# Side-chain choices in a minibinder against a DUF1476 protein

The target is a bacterial protein containing a DUF1476 domain. Its binding site spans helical surfaces and an adjoining loop, where exposed phenylalanines lie among charged side chains. The structures and binding effects described here come from a structure prediction model, so they are plausible estimates rather than measurements.

Target sequence: MSNRLPQHARFGSFGNNGTGPKTMSTSFDKRGEGFEKKFALDEEQKFKAEARRNKLLGLWVAEKLGIAGDAANAYAKEVVAADFEQPGDADVVHKVMRDLTAKGVALTEQELRAQMDTLMAQAIAQVKAGA

Starting binder, 86 residues long: PPFPPAGKPVLLFDLIDPGGRVVPRLMMIVDREPYDRETARFYARRAREFLEMLELAPGIVFRVRAASGSPELARFAALVERELRR

A model of the two together, with the target as the first chain:
Amino acid sequence: MSNRLPQHARFGSFGNNGTGPKTMSTSFDKRGEGFEKKFALDEEQKFKAEARRNKLLGLWVAEKLGIAGDAANAYAKEVVAADFEQPGDADVVHKVMRDLTAKGVALTEQELRAQMDTLMAQAIAQVKAGA
Amino acid sequence: PPFPPAGKPVLLFDLIDPGGRVVPRLMMIVDREPYDRETARFYARRAREFLEMLELAPGIVFRVRAASGSPELARFAALVERELRR
Repeated sequence: MSNRLPQHARFGSFGNNGTGPKTMSTSFDKRGEGFEKKFALDEEQKFKAEARRNKLLGLWVAEKLGIAGDAANAYAKEVVAADFEQPGDADVVHKVMRDLTAKGVALTEQELRAQMDTLMAQAIAQVKAGA
Repeated sequence: PPFPPAGKPVLLFDLIDPGGRVVPRLMMIVDREPYDRETARFYARRAREFLEMLELAPGIVFRVRAASGSPELARFAALVERELRR
């Protein structure tokens, strides 16, 4: 059993706790459509979580690039914009890996994708909490 | 990383700032059919959430257009734009 449970997540997609077709799963090791199915996200919540995850990722990457303040926020918006073109993570991963490599930051794609999964779980929790 | 496949339809989101703020043009690859209202709602809802995360200034005007001369894609762009305004 995974040790990660998102905020007592047993919510349905249309009900309050304990009823309805929505039930949030406890695992956060899937991406994209896997997360939405496992956590019973509706379409709006899925898009909110994806956009928020990209913002969080951009801020995390900016720190590794040595970018702070307004420049870090601008970088995060670039990451959000990178995913705008099409669903899926490929454009975001490509952008972030290119930027990290250009600055000589040693991070593998596997490590990046693992961090993206962690940030997606965080984004989903924030969306569910109304943030 | 794969390039967008040749011939995939593209919608352009022109973001117009009446106060002179520069807002980059965005592209969205359309990879779902049919080009009906439900499909347009999918793209409009997705676009709305991403645009909100970009924290654009109030009063930004959105225009959605086809990147190609396809009449079908141009009509779909208009439908996406209408759904985005809702």

Residues below belong to the binder unless assigned to the target. At the start, F13 on strand 1, L26 and M28 on strand 2, and A47, F50 and L51 on helix 1 form a pocket around target F84. Helix 1 also covers target F47, while I29 makes a backbone-to-backbone hydrogen bond with target E85. Each design modifies the best design so far, and only improvements are carried forward.

## Design 1: F42T

F42, on helix 1, rests against target E43 and F47. Replacing it with threonine is expected to hurt binding severely. No reliable bound arrangement emerges, probably because the short, polar side chain cannot cover target F47 as an aromatic ring does.

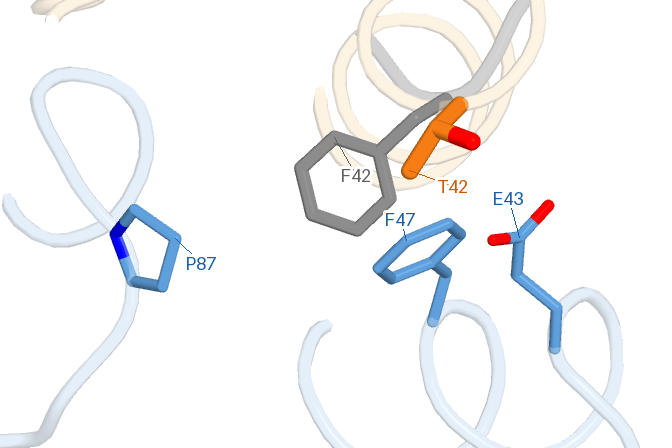
F42T is overlaid on the earlier pose, with the old side chain in gray, the new one in orange, and target E43, F47 and P87 in blue. Only one of the repeated predictions is pictured each time, with dashes for its possible hydrogen bonds; only those that persist from model to model count as bonds in the text.

## Design 2: L26V, R46L and E49D

L26 touches target F84. On helix 1, R46 contacts target F47, Q86 and P87 and hydrogen-bonds to the backbone of target D83, F84 and Q86. E49 lies against target F47 and K48, near the like charge of target E44.

Together, the substitutions are expected to hurt greatly, and the binder cannot be placed with confidence. Leucine cannot supply arginine's hydrogen bonds, although the other changes may also contribute.

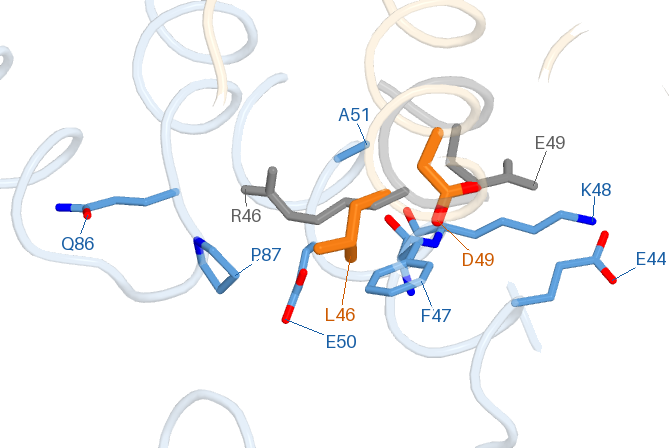
R46L and E49D are overlaid on the earlier pose near target E44, F47, K48 and Q86.

## Design 3: F42M

Methionine offers a flexible, nonpolar replacement for the ring that meets target E43 and F47. It is expected to hurt badly, leaving no dependable pose. Taken with threonine, this suggests that position 42 needs a broad, flat surface as well as hydrophobicity.

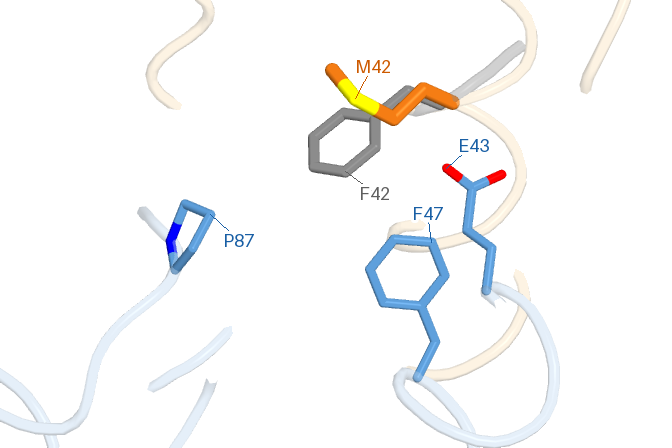
F42M is overlaid on the earlier pose beside target E43, F47 and P87.

## Design 4: R46F

An aromatic ring replaces the arginine that links target F47 to the backbone around target F84. The substitution is expected to hurt severely, and the complex becomes uncertain. Phenylalanine could plausibly pack against target F47, so the lost hydrogen bonds are the likelier cause.

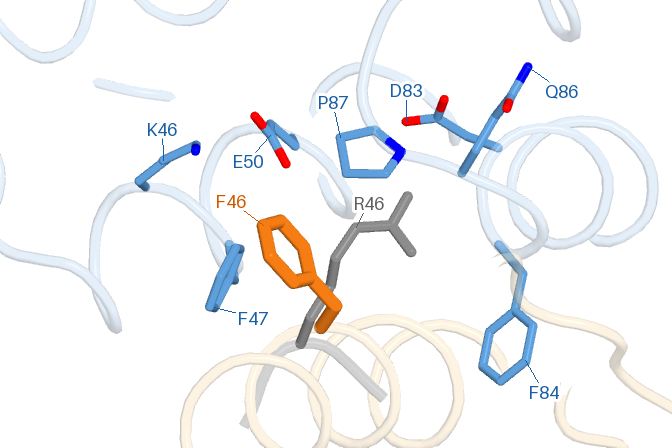
R46F is overlaid on the earlier pose among target F47, D83, F84 and Q86.

## Design 5: P24R

P24, on strand 2, has no consistent contact with the target. Arginine here is expected to help greatly, making this the best design so far. The binder shifts, and R24 forms a salt bridge with target E78. The long, positive side chain probably adds an anchor that proline could not provide.

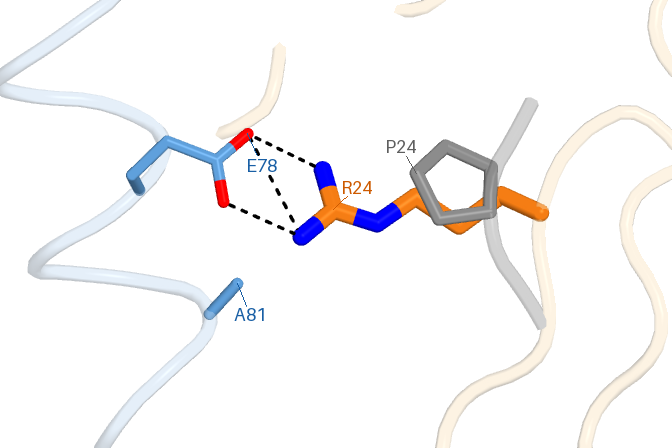
P24R is shown near target E78 and A81, with the old binder overlaid on the new pose.

## Design 6: F13Y, R45I and R46V

F13 lines the pocket for target F84. R45 and R46 both lean on target F47, and R46 also bonds to the target loop's backbone. This combination is expected to hurt badly and yields no trustworthy pose. Possible causes include lost hydrogen bonds, a buried hydroxyl and adjacent β-branched residues, which helices tolerate poorly.

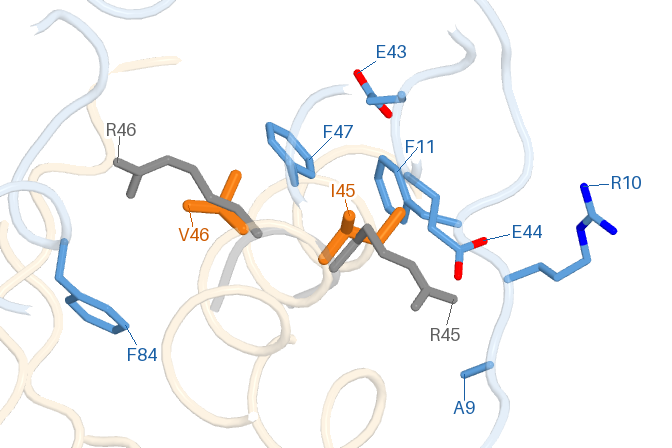
R46V and R45I are overlaid on the earlier pose near target E43, F47 and F84.

## Design 7: R85A

R85, on helix 2, touches target M1, S2 and N3, with hydrogen bonds to the target's S2 backbone and N3. Trimming it to alanine is expected to make little difference, so R85 stays. The binder shifts, A85 only grazes the target's N-terminal segment, and E81 gains a hydrogen bond to target N3. These peripheral contacts appear replaceable.

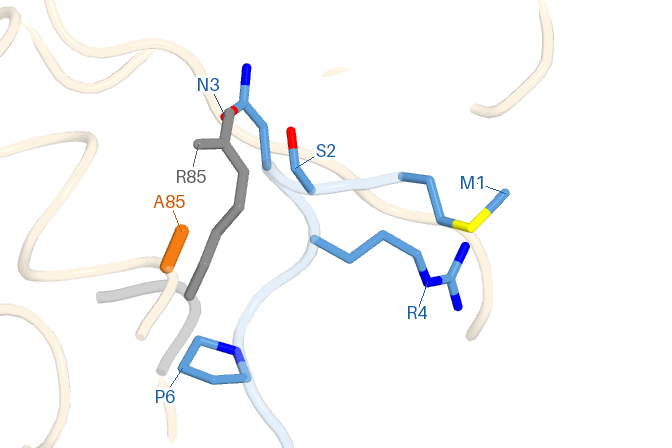
R85A is shown beside target M1, S2, N3, R4 and P6.

## Design 8: E55Y

E55, in the loop after helix 1, forms salt bridges with target K55 and K77. Tyrosine is expected to hurt greatly. The prediction settles on no clear placement, presumably because a bulky, neutral ring cannot complement this positive patch.

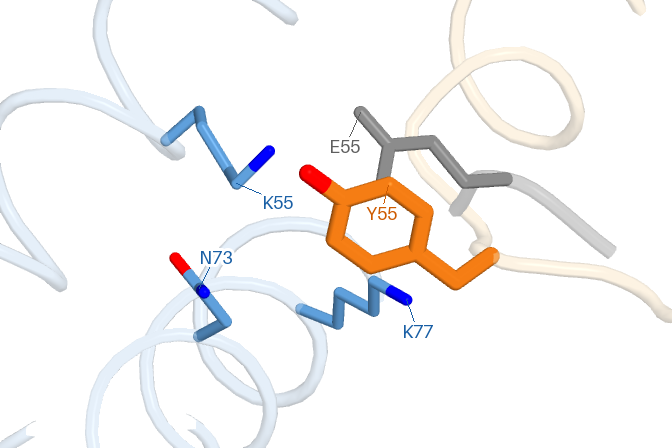
E55Y is overlaid on the earlier pose near target K55, N73 and K77.

## Design 9: F13L

Leucine replaces the strand 1 ring that touches target F84. Binding is expected to be severely hurt, with no reliable complex. Although still hydrophobic, the smaller side chain probably fits the pocket wall less well.

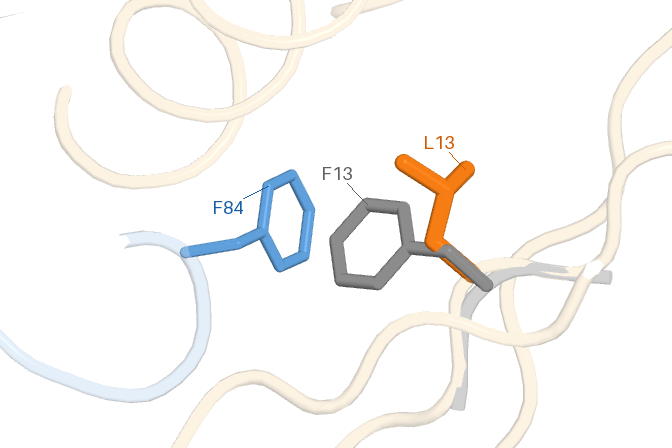
F13L is overlaid on the earlier pose beside target F84.

## Design 10: R45P

R45 lies within helix 1, against target F47. Proline is expected to hurt badly, leaving the binder's position unresolved. It lacks the backbone NH needed for helical hydrogen bonding and probably distorts the segment carrying F42 and R46.

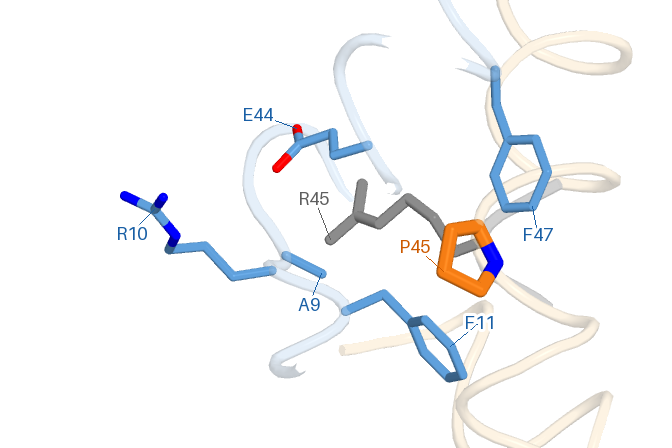
R45P is overlaid on the earlier pose near target F11, E44 and F47.

## Design 11: R45D, I60L and L84D

R45 contacts target F47, loop residue I60 brushes target R4, and L84 on helix 2 rests on target L5. The substitutions are expected to hurt greatly, and no convincing pose remains. Short, charged aspartates may spoil nonpolar packing, and D45 may be repelled by nearby target glutamates, but these effects cannot be separated.

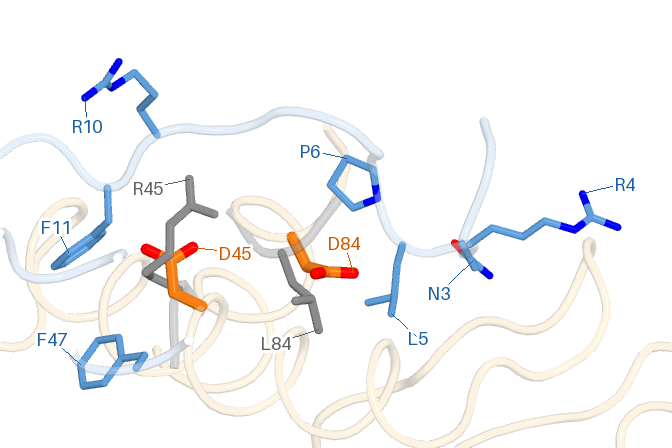
R45D and L84D are overlaid on the earlier pose near target R4, L5 and F47.

## Design 12: M27P

M27, on strand 2, makes only glancing contact with target F84 and E85. Proline is expected to help, and it joins R24 in the best design so far. P27 sits against target E85. Its compact ring may fit more closely while steadying the backbone between pocket residues L26 and M28.

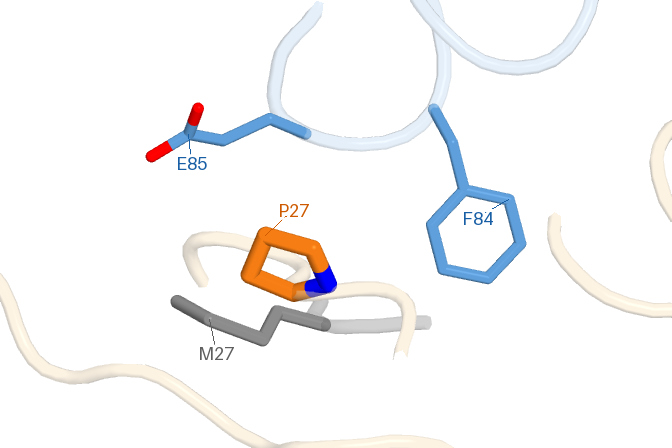
M27P is shown beside target F84 and E85.

## Design 13: M53E

M53, on helix 1, contacts target A51, R52, K55 and V80. Glutamate is expected to leave binding about the same, so methionine is retained. E53 keeps most of the packing and forms a salt bridge with target R52. Meanwhile, E49 gains a bridge to target K48 and E55 loses its bridge to target K77. The gains and losses may cancel.

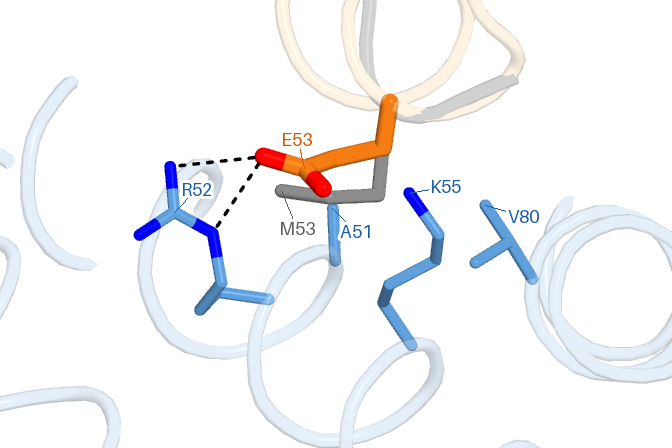
M53E is shown among target A51, R52, K55 and V80, with the old binder overlaid on the new pose.

## Design 14: L26W, R46F and E49Y

Aromatic residues replace L26 beside target F84, R46 at the target loop's backbone, and E49 against target F47 and K48. The set is expected to hurt severely.

The binder adopts a different pose. W26 meets target L5, F46 meets target F11, E43, E44 and F47, and Y49 meets target F47, K48 and A51. This packing apparently cannot make up for the lost pocket contact and hydrogen bonds.

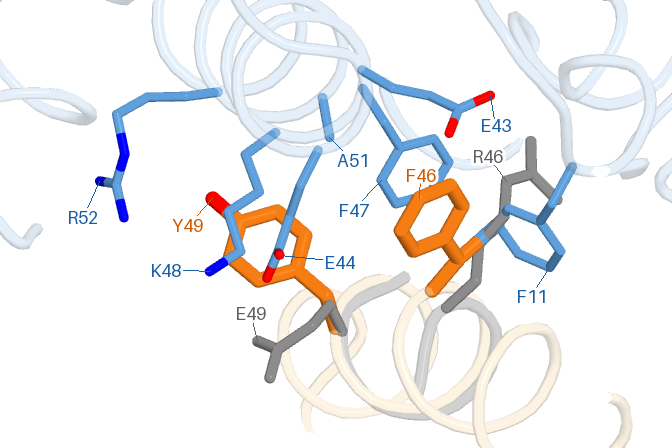
R46F and E49Y are shown near target F11, F47 and K48, with the old binder overlaid on the new pose.

## Design 15: P27Y, M28R and E55W

P27 touches target E85, M28 borders target F84, and E55 pairs with target K55 and K77. Changing all three is expected to hurt badly, and no credible placement results. Charge in the nonpolar pocket and loss of the salt bridges are both plausible causes.

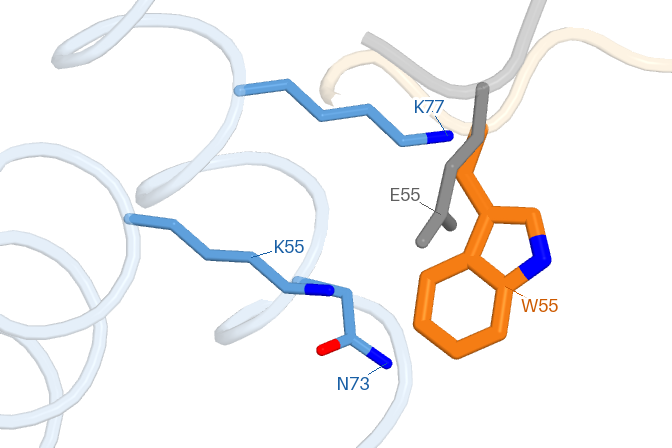
E55W is shown with target K55, N73 and K77.

## Design 16: F13V, L26V and I29V

F13 and L26 flank target F84, while I29 on strand 2 lies along target E85 and Q86. Shortening them all to valine is expected to hurt greatly. V13 and V26 still reach target F84, and V29 keeps the backbone bond to target E85. However, the binder shifts and L51 loses contact with target F84, suggesting a looser pocket.

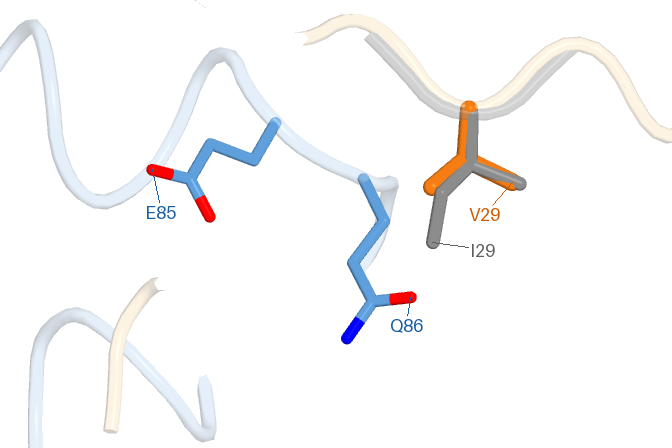
I29V is shown beside target E85 and Q86, with the old binder overlaid on the new pose.

## Design 17: A47V

A47, on helix 1, presents a methyl group to target F84. Enlarging it to valine is expected to hurt severely. V47 keeps that contact, but the binder moves, separating F50 from target A51 and L51 from target F84. A new salt bridge between R32 and target E43 does not compensate. The pocket probably has little room for extra bulk here.

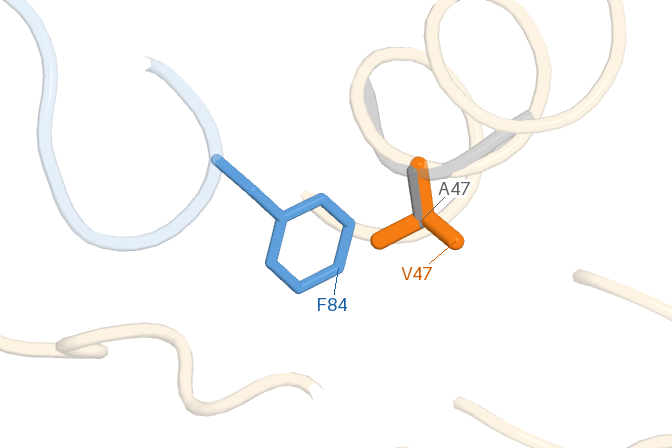
A47V is shown against target F84, with the old binder overlaid on the new pose.

## Design 18: E49A, F50R and F62V

E49 sits near the negative charge of target E44, and F50 touches target A51, V80, D83 and F84. F62, on strand 3, has no lasting target contact. The combination is expected to help and becomes the best design so far.

In a shifted pose, R50 forms salt bridges with target E50 and D83 while still contacting target V80 and F84. Arginine may suit this spot because it combines a hydrocarbon stem with a positive tip. A49 keeps contact with target F47 and K48 without the charge repulsion, and V62 remains off the interface. No single substitution can be given the credit.

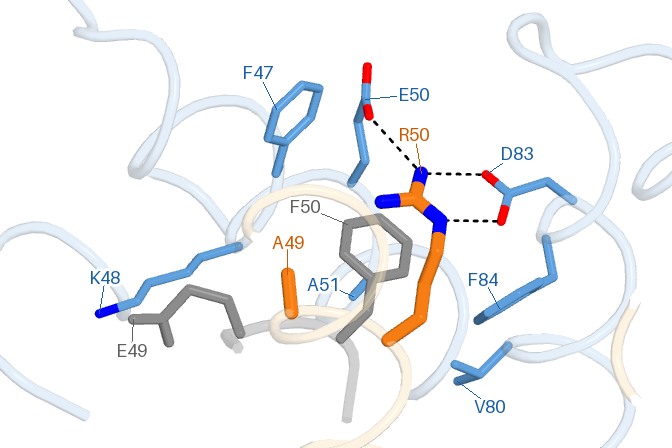
F50R and E49A are shown among target F47, K48, E50, V80, D83 and F84.

## Design 19: R24V, T39R and R46L

R24 pairs with target E78, T39 on helix 1 makes no regular target contact, and R46 bonds to the target loop's backbone. These substitutions are expected to hurt and are not kept.

Neither V24 nor R39 engages the target, and L46 retains only the contact with target F47. As the binder shifts, A47 leaves target F84. R50 gives up target E50 and V80 and bonds to the backbone of target D83 and F84. This partial takeover of R46's role may explain why the setback is milder than in other designs lacking R46.

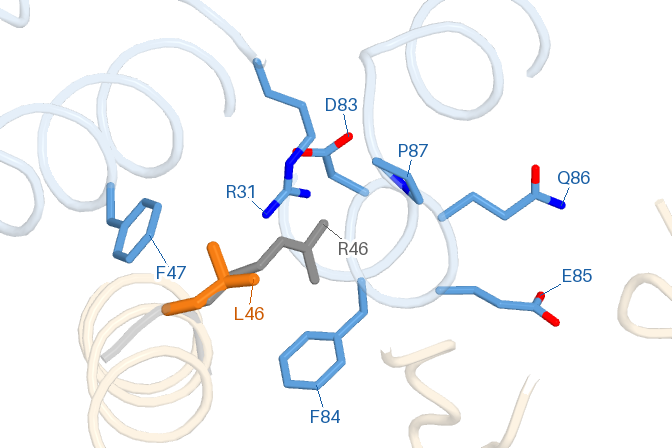
R46L is shown near target F47, D83, F84 and Q86.

## What this target wants from a binder

The best design overall is design 18, which carries P24R, M27P, E49A, F50R and F62V and is predicted to bind far better than the start.

Final sequence: PPFPPAGKPVLLFDLIDPGGRVVRRLPMIVDREPYDRETARFYARRARARLEMLELAPGIVVRVRAASGSPELARFAALVERELRR

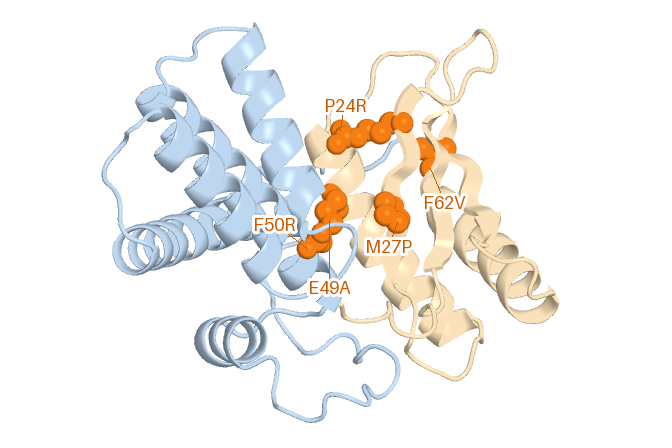
The final complex shows the target in pale blue and the binder in pale orange, with side chains that differ from the start as orange spheres.

The predictions favor a closely fitted, nonpolar pocket for target F84, built from F13, L26, M28, L51 and a small A47. They also favor an aromatic F42 against target F47, with R45 alongside. The target loop is held by hydrogen bonds from the R46 side chain and the I29 backbone, with P27 packed beside it.

Around this core, the predictions favor complementary charges: R24 for target E78, R50 for target E50 and D83, and E55 for the patch at target K55 and K77. Support for R50 and a neutral A49 comes only from a combined change, while positions 53 and 85 tolerate the alternatives tried. The changes to avoid are those expected to hollow out or crowd the pocket, remove the ring at position 42, disrupt helix 1, or sacrifice the polar contacts of R46 and E55.